# Tuning a nanobody against a PaaX-like C-terminal domain protein

The surface this nanobody covers is mostly helical, with a short stretch of loop, and mixes charged, polar and nonpolar side chains. It belongs to the target, a PaaX-like C-terminal domain-containing protein from Nocardioidaceae.

Target sequence: MTWNQTHERYRLLNEAEAELRSGVARRLPWSPAHAEAFGTPERLAQALRHRWRIRFQAQLDPTLSQEEYEATFADLLADLAPLMGRIGTHEFREELADASA

Starting nanobody: DVQLVESGGGLVQPGGSLRLSCAASGFIFRTYAMGWFRQAPGKEREFIGAINKNGDETYYADSEQGRFTISRDNSKNTLYLQMNSLRPEDTAVYYCAKLYALFLEGTTVADAKYWGQGTLVTVSS

Computed backbone of the complex, before any changes:
């Protein structure tokens, strides 16, 4: 994947998050650019879930106190919540529930 | 509530230096990467650079060419931007932002979720 293709992929992911957060239709944007970068709407959704798995991993440092961990986890869940109606699967919800225990 | 307050901007002559600060509250500062952005008059907000949560890795936009240094002090919940060899083209409002990930190439304005009000830097002779 070239530098321009990598940059375009990030732009399209950011655009998809922004659309889901706008709250109007809460749908994945789908254009020729999205089809070229991701192939299918499901692969775009998978890419968004993967992005969030990495965000949770990066932010939930094992050296955090329990109070800090819970606060950071809650902050991340609040930021993710608007997207869950479109990208949340049973498996993804279970992953997040297990991480909160 | 997340709050980010930038300070340290002002009027400076070309070739001068400024150190900007960003005071953070309302979140666990040490768990997030942080970034600096700026917006020049009539232009879109642009990425300057970022620093990881521990402060031991930094990443800068290609355009900055080593004139700027980002640092942080997690004990004070504060992010810094040291700017040297300032030029009129650096005139802009400077913003700090909370970021989720540090080392993604292509970090853009859309990766930042919370912004401060900004601090104005004016470089003129």
């Amino acid at each position: 994947m070239t530098w321009n293709q990598t940059h375009e992929r990030y732009r399209l992911l950011n655009e998809a998050e922004a659309e889901l957060r706008s709250g109007v239709a809460r749908r994945l944007p789908w254009s020729p650019a999205h089809a070229e970068a991701f192939g299918t709407p499901e692969r775009l959704a998978q890419a968004l879930r993967h992005r969030w798995r990495i965000r949770f991993q990066a932010q939930l440092d094992p050296t955090l106190s329990q109070e800090e961990y819970e606060a950071t986890f809650a902050d991340l869940l609040a930021d993710l919540a608007p997207l869950m109606g479109r990208i949340g699967t049973h498996e993804f919800r279970e992953e997040l529930a297990d991480a909160s225990a | 509530d997340v709050q980010l307050v930038e300070s340290g901007g002002g009027l400076v002559q070309p070739g001068g230096s400024l150190r900007l600060s960003c005071a953070a509250s309302g979140f666990i500062f040490r768990t997030y990467a942080m970034g600096w952005f700026r917006q020049a008059p009539g232009k879109e907000r642009e990425f300057i650079g970022a620093i990881n949560k521990n402060g031991d890795e930094t990443y800068y936009a290609d355009s900055e060419q080593g004139r700027f240094t980002i640092s942080r002090d997690n004990s004070k919940n504060t992010l810094y931007l040291q700017m040297n060899s300032l030029r009129p083209e650096d005139t802009a409002v400077y913003y700090c932002a909370k970021l989720y990930a540090l080392f993604l190439e292509g970090t853009t304005v859309a990766d930042a979720k919370y912004w401060g009000q900004g601090t104005l830097v004016t470089v003129s002779s």

All structures and binding outcomes here are computer predictions rather than measurements. Each variant is built on the best design so far, the incumbent, and compared with it. Mutations are always in the binder, whose binding loops are CDR1, CDR2 and CDR3.

## K53D

What is the expected binding outcome of K53D?

Prediction: Probably greatly diminished binding.

In CDR2, Lys53 forms a salt bridge with target Asp61 and a hydrogen bond to the backbone of target Ala58. The variant cannot be placed reliably on the target. Aspartate cannot donate that hydrogen bond, and it would presumably repel Asp61.

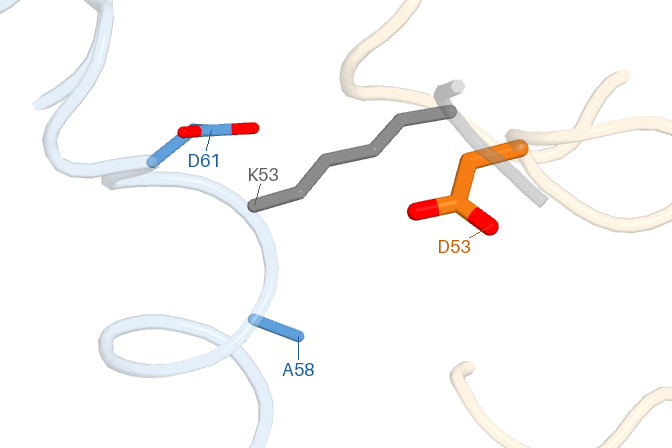
K53D, with the old side chain in gray, the new one in orange, and target Ala58 and Asp61 in blue. Dashes in these pictures mark polar contacts in a single prediction; the discussion ignores those that don't recur across predictions.

## Y100S

Suppose Y100S is introduced. What happens to binding?

Prediction: It probably weakens.

Tyr100 in CDR3 rests against target Trp52, Arg55 and Leu76 and hydrogen bonds to Asp79. With serine, the binding mode becomes uncertain. So short a side chain probably neither covers this patch nor reaches the aspartate.

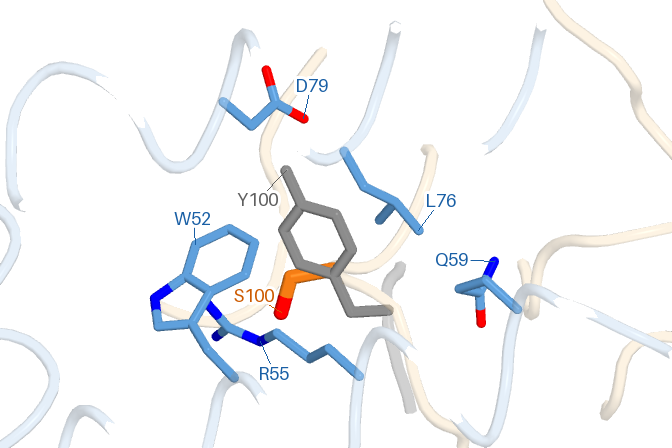
Y100S laid onto the earlier pose, near target Trp52, Arg55, Leu76 and Asp79.

## T31Q

Could T31Q boost binding to the target?

Prediction: No, it likely reduces binding.

Thr31 in CDR1 touches target Leu64, and its backbone hydrogen bonds to target Gln59. No dependable complex emerges with glutamine, whose long polar side chain may be a poor match beside the leucine.

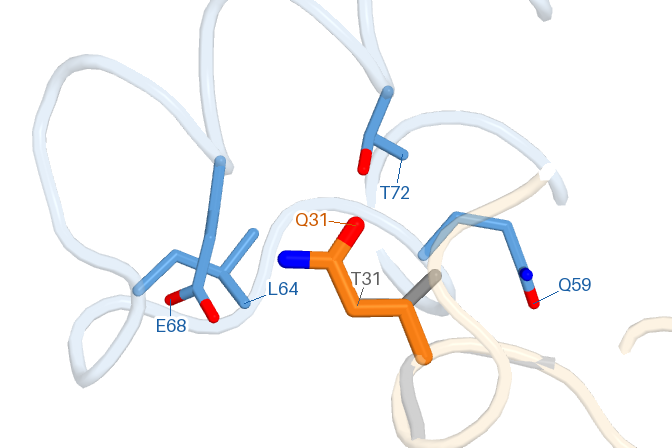
T31Q laid onto the earlier pose, near target Gln59, Leu64, Glu68 and Thr72.

## T31S/K98E

Would you estimate that T31S/K98E improves, impairs or maintains binding?

Prediction: Likely impairs it severely.

Serine removes a methyl group beside target Leu64, while glutamate replaces the CDR3 lysine that pairs with target Asp75. The variant's contacts are too uncertain to read. Repulsion from Asp75 is a plausible cause, but the two mutations cannot be judged separately.

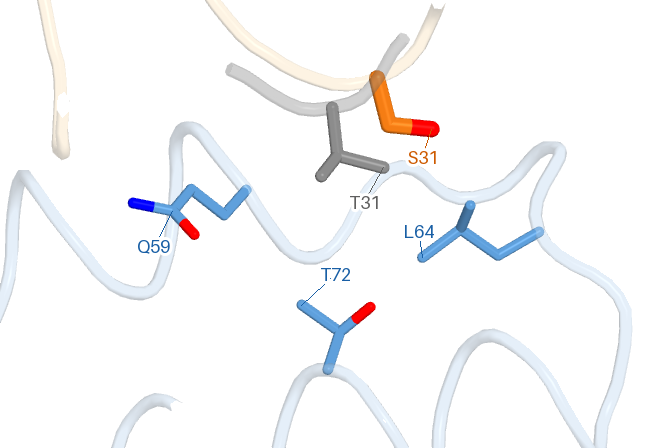
The T31S mutation beside target Gln59, Leu64 and Thr72.

## I28K

Is I28K deleterious, neutral or advantageous for binding?

Prediction: Likely deleterious.

Ile28 in CDR1 lies against target Glu68. Lysine could in principle pair with that glutamate, yet the variant finds no convincing placement. The position may suit a branched nonpolar side chain better than a flexible charged one.

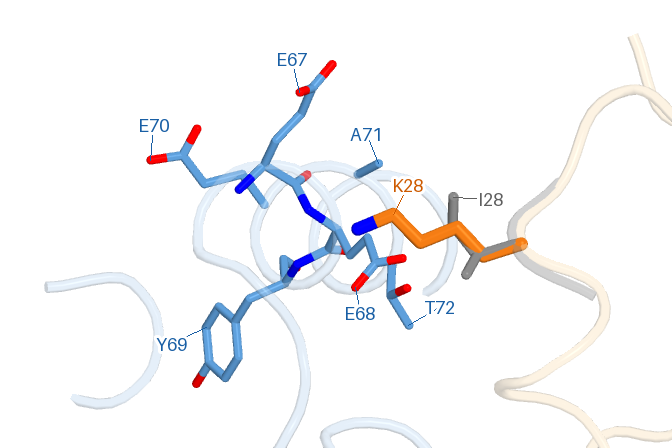
I28K laid onto the earlier pose, near target Glu67, Glu68, Ala71 and Thr72.

## T31V

What binding outcome is expected from T31V?

Prediction: Probably improved binding.

Valine keeps threonine's shape but trades its hydroxyl for a methyl. It retains the contact with target Leu64 and now nestles against Gln59 and Asp61, although the backbone hydrogen bond to Gln59 drops out. Better packing may explain the gain. This variant becomes the incumbent.

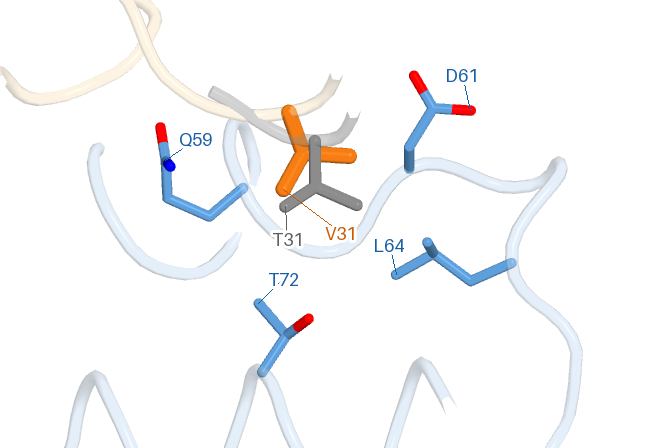
T31V among target Gln59, Asp61, Leu64 and Thr72.

## A101P

Suppose the binder acquires A101P. How does binding respond?

Prediction: It probably weakens sharply.

The backbone of Ala101 in CDR3 hydrogen bonds to target Gln59. Proline lacks an amide hydrogen and restricts the backbone, so it may break this bond or distort the loop. No trustworthy pose is available to tell which.

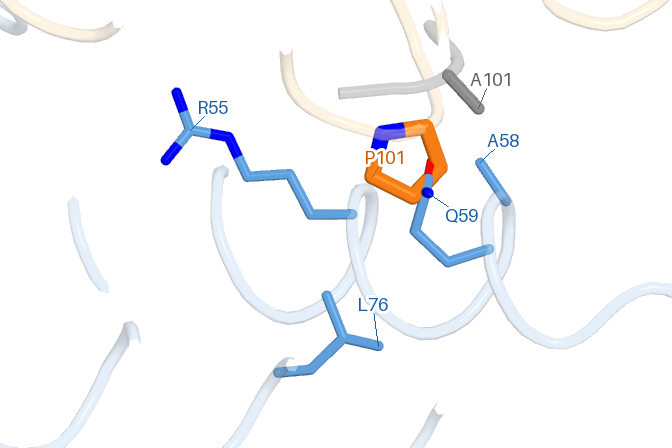
A101P laid onto the earlier pose, near target Arg55, Ala58, Gln59 and Leu76.

## Y100R/K113R

Could Y100R/K113R strengthen the binder's hold on the target?

Prediction: Yes, it likely boosts binding.

In CDR3, Arg100 gives up tyrosine's packing against target Trp52 and Leu76 and turns the hydrogen bond with Asp79 into a salt bridge. It stays against target Arg55 and adds a backbone hydrogen bond to it, despite the positive charges of Arg55 and nearby Arg21.

Whereas binder Lys113 sits near target Arg21, Arg113 forms salt bridges with target Asp75 and Asp79. Binder Leu102 also gains contact with Arg55. Matching the acidic patch probably helps, though the credit belongs to the pair. Both mutations are carried forward.

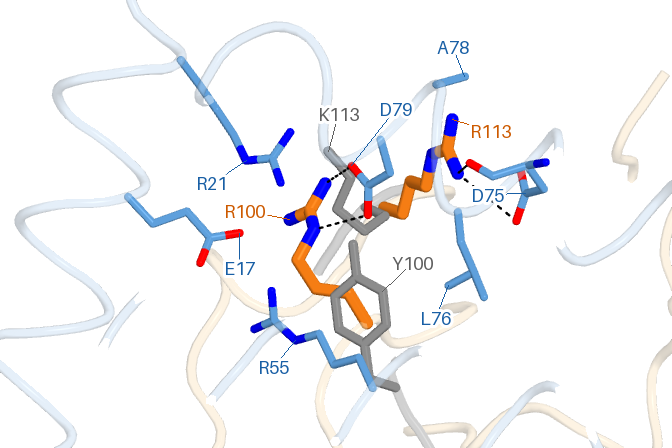
Y100R/K113R with target Arg21, Arg55, Asp75 and Asp79.

## E105L

By your estimate, does E105L improve, impair or maintain binding?

Prediction: Likely impairs it greatly.

Glu105 in CDR3 leans on target Trp3. Leucine might seem a natural partner for an aromatic ring, but the variant has no well-defined binding mode. The contacts do not explain so large a loss.

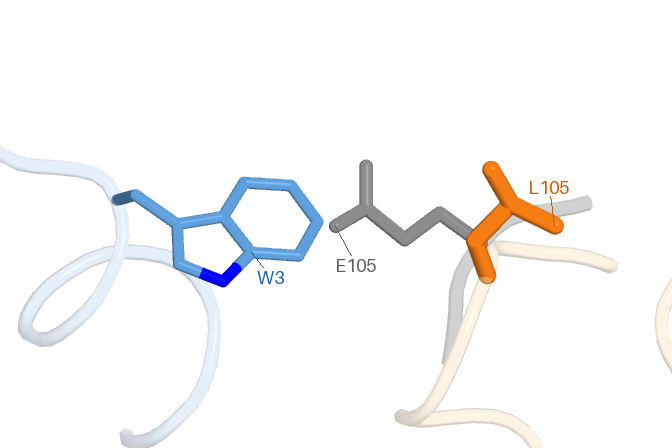
E105L beside target Trp3.

## R100W

Is R100W advantageous, neutral or deleterious for binding?

Prediction: Likely deleterious.

Tryptophan keeps the backbone hydrogen bond to target Arg55 and spreads across Arg55, Gln59, Leu76 and Asp79. However, the salt bridge to Asp79 becomes a hydrogen bond, and binder Arg113 loses its bridge to target Asp75. Broader packing apparently does not repay the lost charge pairing.

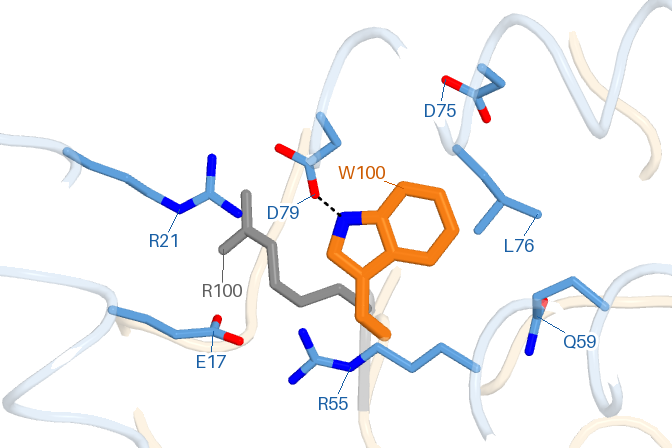
R100W among target Arg55, Gln59, Asp75, Leu76 and Asp79.

## I28V

What is the expected effect of I28V on binding?

Prediction: Probably improved binding.

Valine, one carbon smaller, still touches target Glu68. Binder Val31 gains a backbone hydrogen bond to target Gln59, while binder Arg30 and Arg100 lose hydrogen bonds to target Thr63 and Arg55, respectively. CDR1 may settle more comfortably, but these mixed changes offer no clear cause. I28V joins the incumbent.

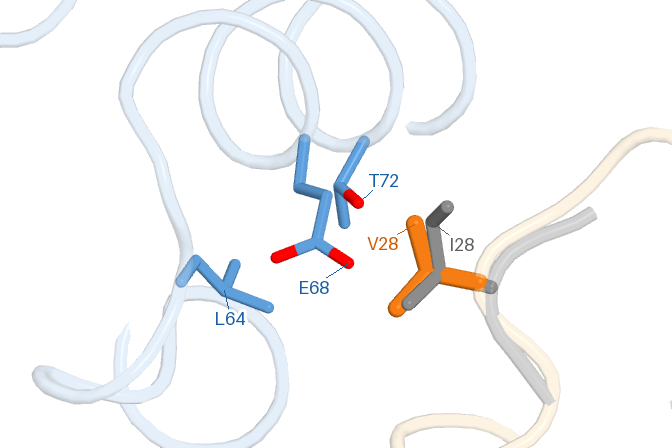
I28V near target Leu64, Glu68 and Thr72.

## E105A

Suppose E105A is introduced. What becomes of binding?

Prediction: Probably little change at all.

In the current incumbent, Glu105 touches and hydrogen bonds to target His7. Alanine only grazes target His7 and Tyr10. The glutamate thus seems dispensable, which suggests that the trouble with E105L comes from leucine itself. The incumbent keeps Glu105.

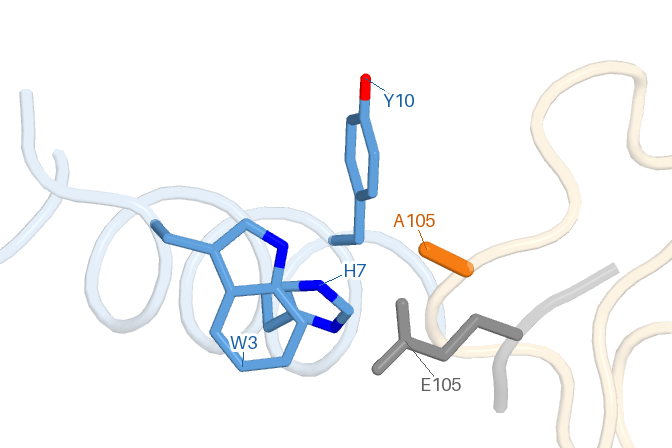
E105A near target Trp3, His7 and Tyr10.

## V31L

Could V31L boost the binder's affinity?

Prediction: No, binding likely stays level.

Leucine keeps the backbone hydrogen bond to target Gln59 but shifts its packing from Gln59 to Asp61 and Leu64. Elsewhere the binder gains contacts with target Leu64, Thr63 and Arg55, while losing a salt bridge to Glu68 and hydrogen bonds to Asp75 and Ala58. These changes may cancel out. Val31 stays.

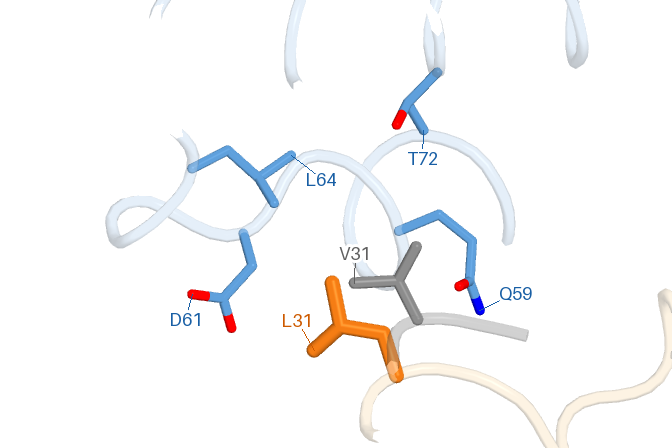
V31L among target Gln59, Asp61, Leu64 and Thr72.

## R100K

Would you expect R100K to improve, impair or maintain binding?

Prediction: Likely impairs it.

Like arginine, lysine lies against target Arg21 and Asp79, and it adds a backbone hydrogen bond to target Arg55. Yet the salt bridge with Asp79 disappears. Although binder Arg30 gains bonds to target Asp61 and Thr63, positive charge alone seems insufficient at position 100. Arginine's reach and broad guanidinium group may matter.

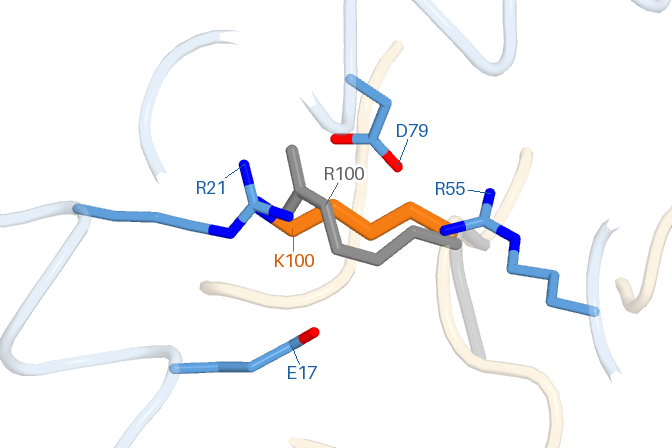
R100K near target Glu17, Arg21, Arg55 and Asp79.

## Y32F

Is Y32F deleterious, advantageous or neutral for binding?

Prediction: Likely strongly deleterious.

Tyr32 in CDR1 rests on target Gln59 and hydrogen bonds to Asp75. Phenylalanine instead meets target Ala71 and Asp75, and the binder shifts. Its Val31 leaves target Gln59 for Glu68, and its Lys53 loses the hydrogen bond to target Ala58. A wholly nonpolar ring may favor a different seating that disrupts neighboring contacts.

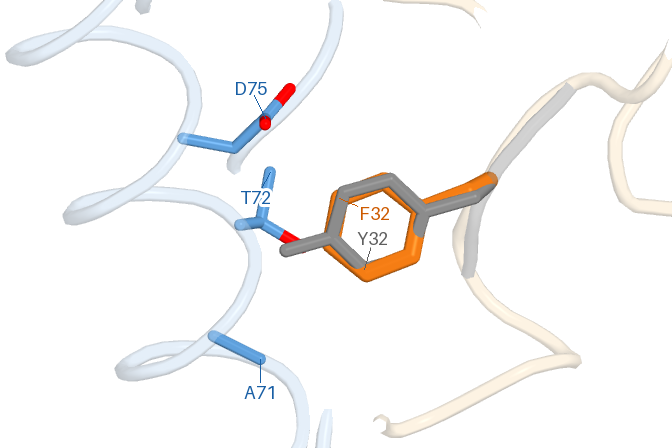
Y32F, with the old binder laid onto the new pose, near target Ala71, Thr72 and Asp75.

## V31T/R113G

What is the expected binding outcome of V31T/R113G?

Prediction: Probably unchanged binding.

Thr31 stays against target Gln59 and hydrogen bonds to its backbone, while Gly113 gives up the salt bridges to target Asp75 and Asp79. New hydrogen bonds from binder Arg30 to target Thr63, and from binder Arg100 to target Arg55, may compensate. The separate effects are unknown, but Arg113 appears not to be essential in this combination. Neither mutation is kept.

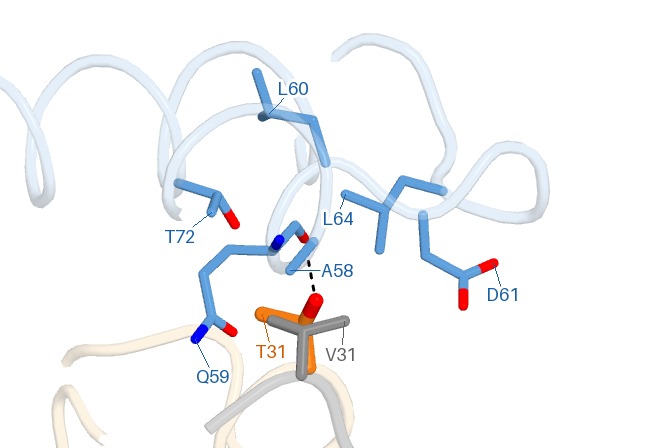
The V31T mutation near target Ala58, Gln59, Asp61 and Leu64.

## Y32H

Suppose Y32H is introduced. What happens to binding?

Prediction: It likely improves.

Histidine remains against target Gln59 without tyrosine's hydrogen bond to Asp75, so that bond appears unnecessary. Binder Arg30 gains a hydrogen bond to target Thr63, and binder Val31 gains contact with target Asp61 while losing its backbone bond to Gln59. Taken with Y32F, this suggests that the site prefers a ring with some polarity. Y32H is kept.

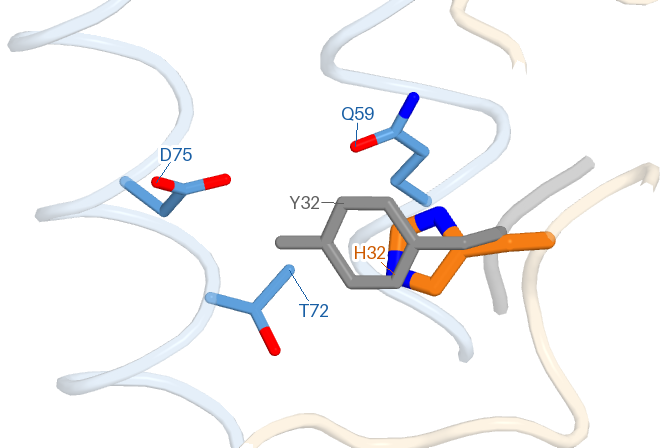
Y32H near target Gln59, Thr72 and Asp75.

## I28V/T31V/Y32H/Y100R/K113R

The best design combines these five mutations and is predicted to bind far better than the starting nanobody, with a confidently modelled interface.

Final sequence: DVQLVESGGGLVQPGGSLRLSCAASGFVFRVHAMGWFRQAPGKEREFIGAINKNGDETYYADSEQGRFTISRDNSKNTLYLQMNSLRPEDTAVYYCAKLRALFLEGTTVADARYWGQGTLVTVSS

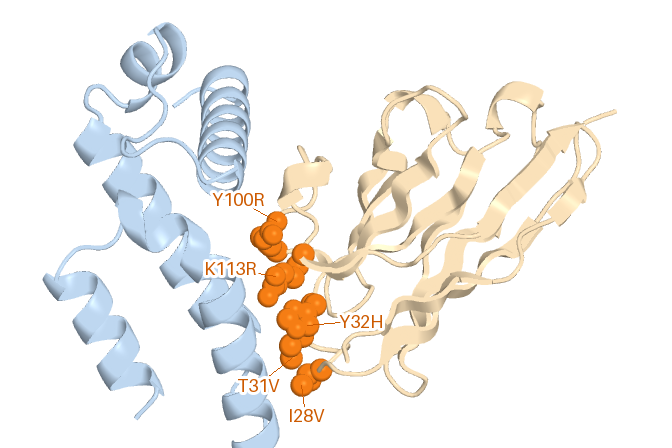
The final complex, with the target in pale blue, the binder in pale orange and the side chains that differ from the start as orange spheres.

## What this target wants from a binder

The predictions favor positive side chains facing the target's aspartates: binder Lys53 at Asp61, Lys98 at Asp75, Arg100 at Asp79, and Arg113 at both Asp75 and Asp79. Arginine is preferred to lysine or tryptophan at position 100, whereas the case for Arg113 is less firm.

In CDR1, which covers target Gln59, Leu64 and Glu68, they favor compact side chains: valine at 28, valine or leucine at 31, and a polar ring at 32, with histidine ahead of tyrosine. In CDR3, position 105 accepts either glutamate or alanine.

The predictions argue against acidic residues at binder position 53 and probably 98, as well as lysine at 28, glutamine at 31, phenylalanine at 32, serine at 100, proline at 101 and leucine at 105.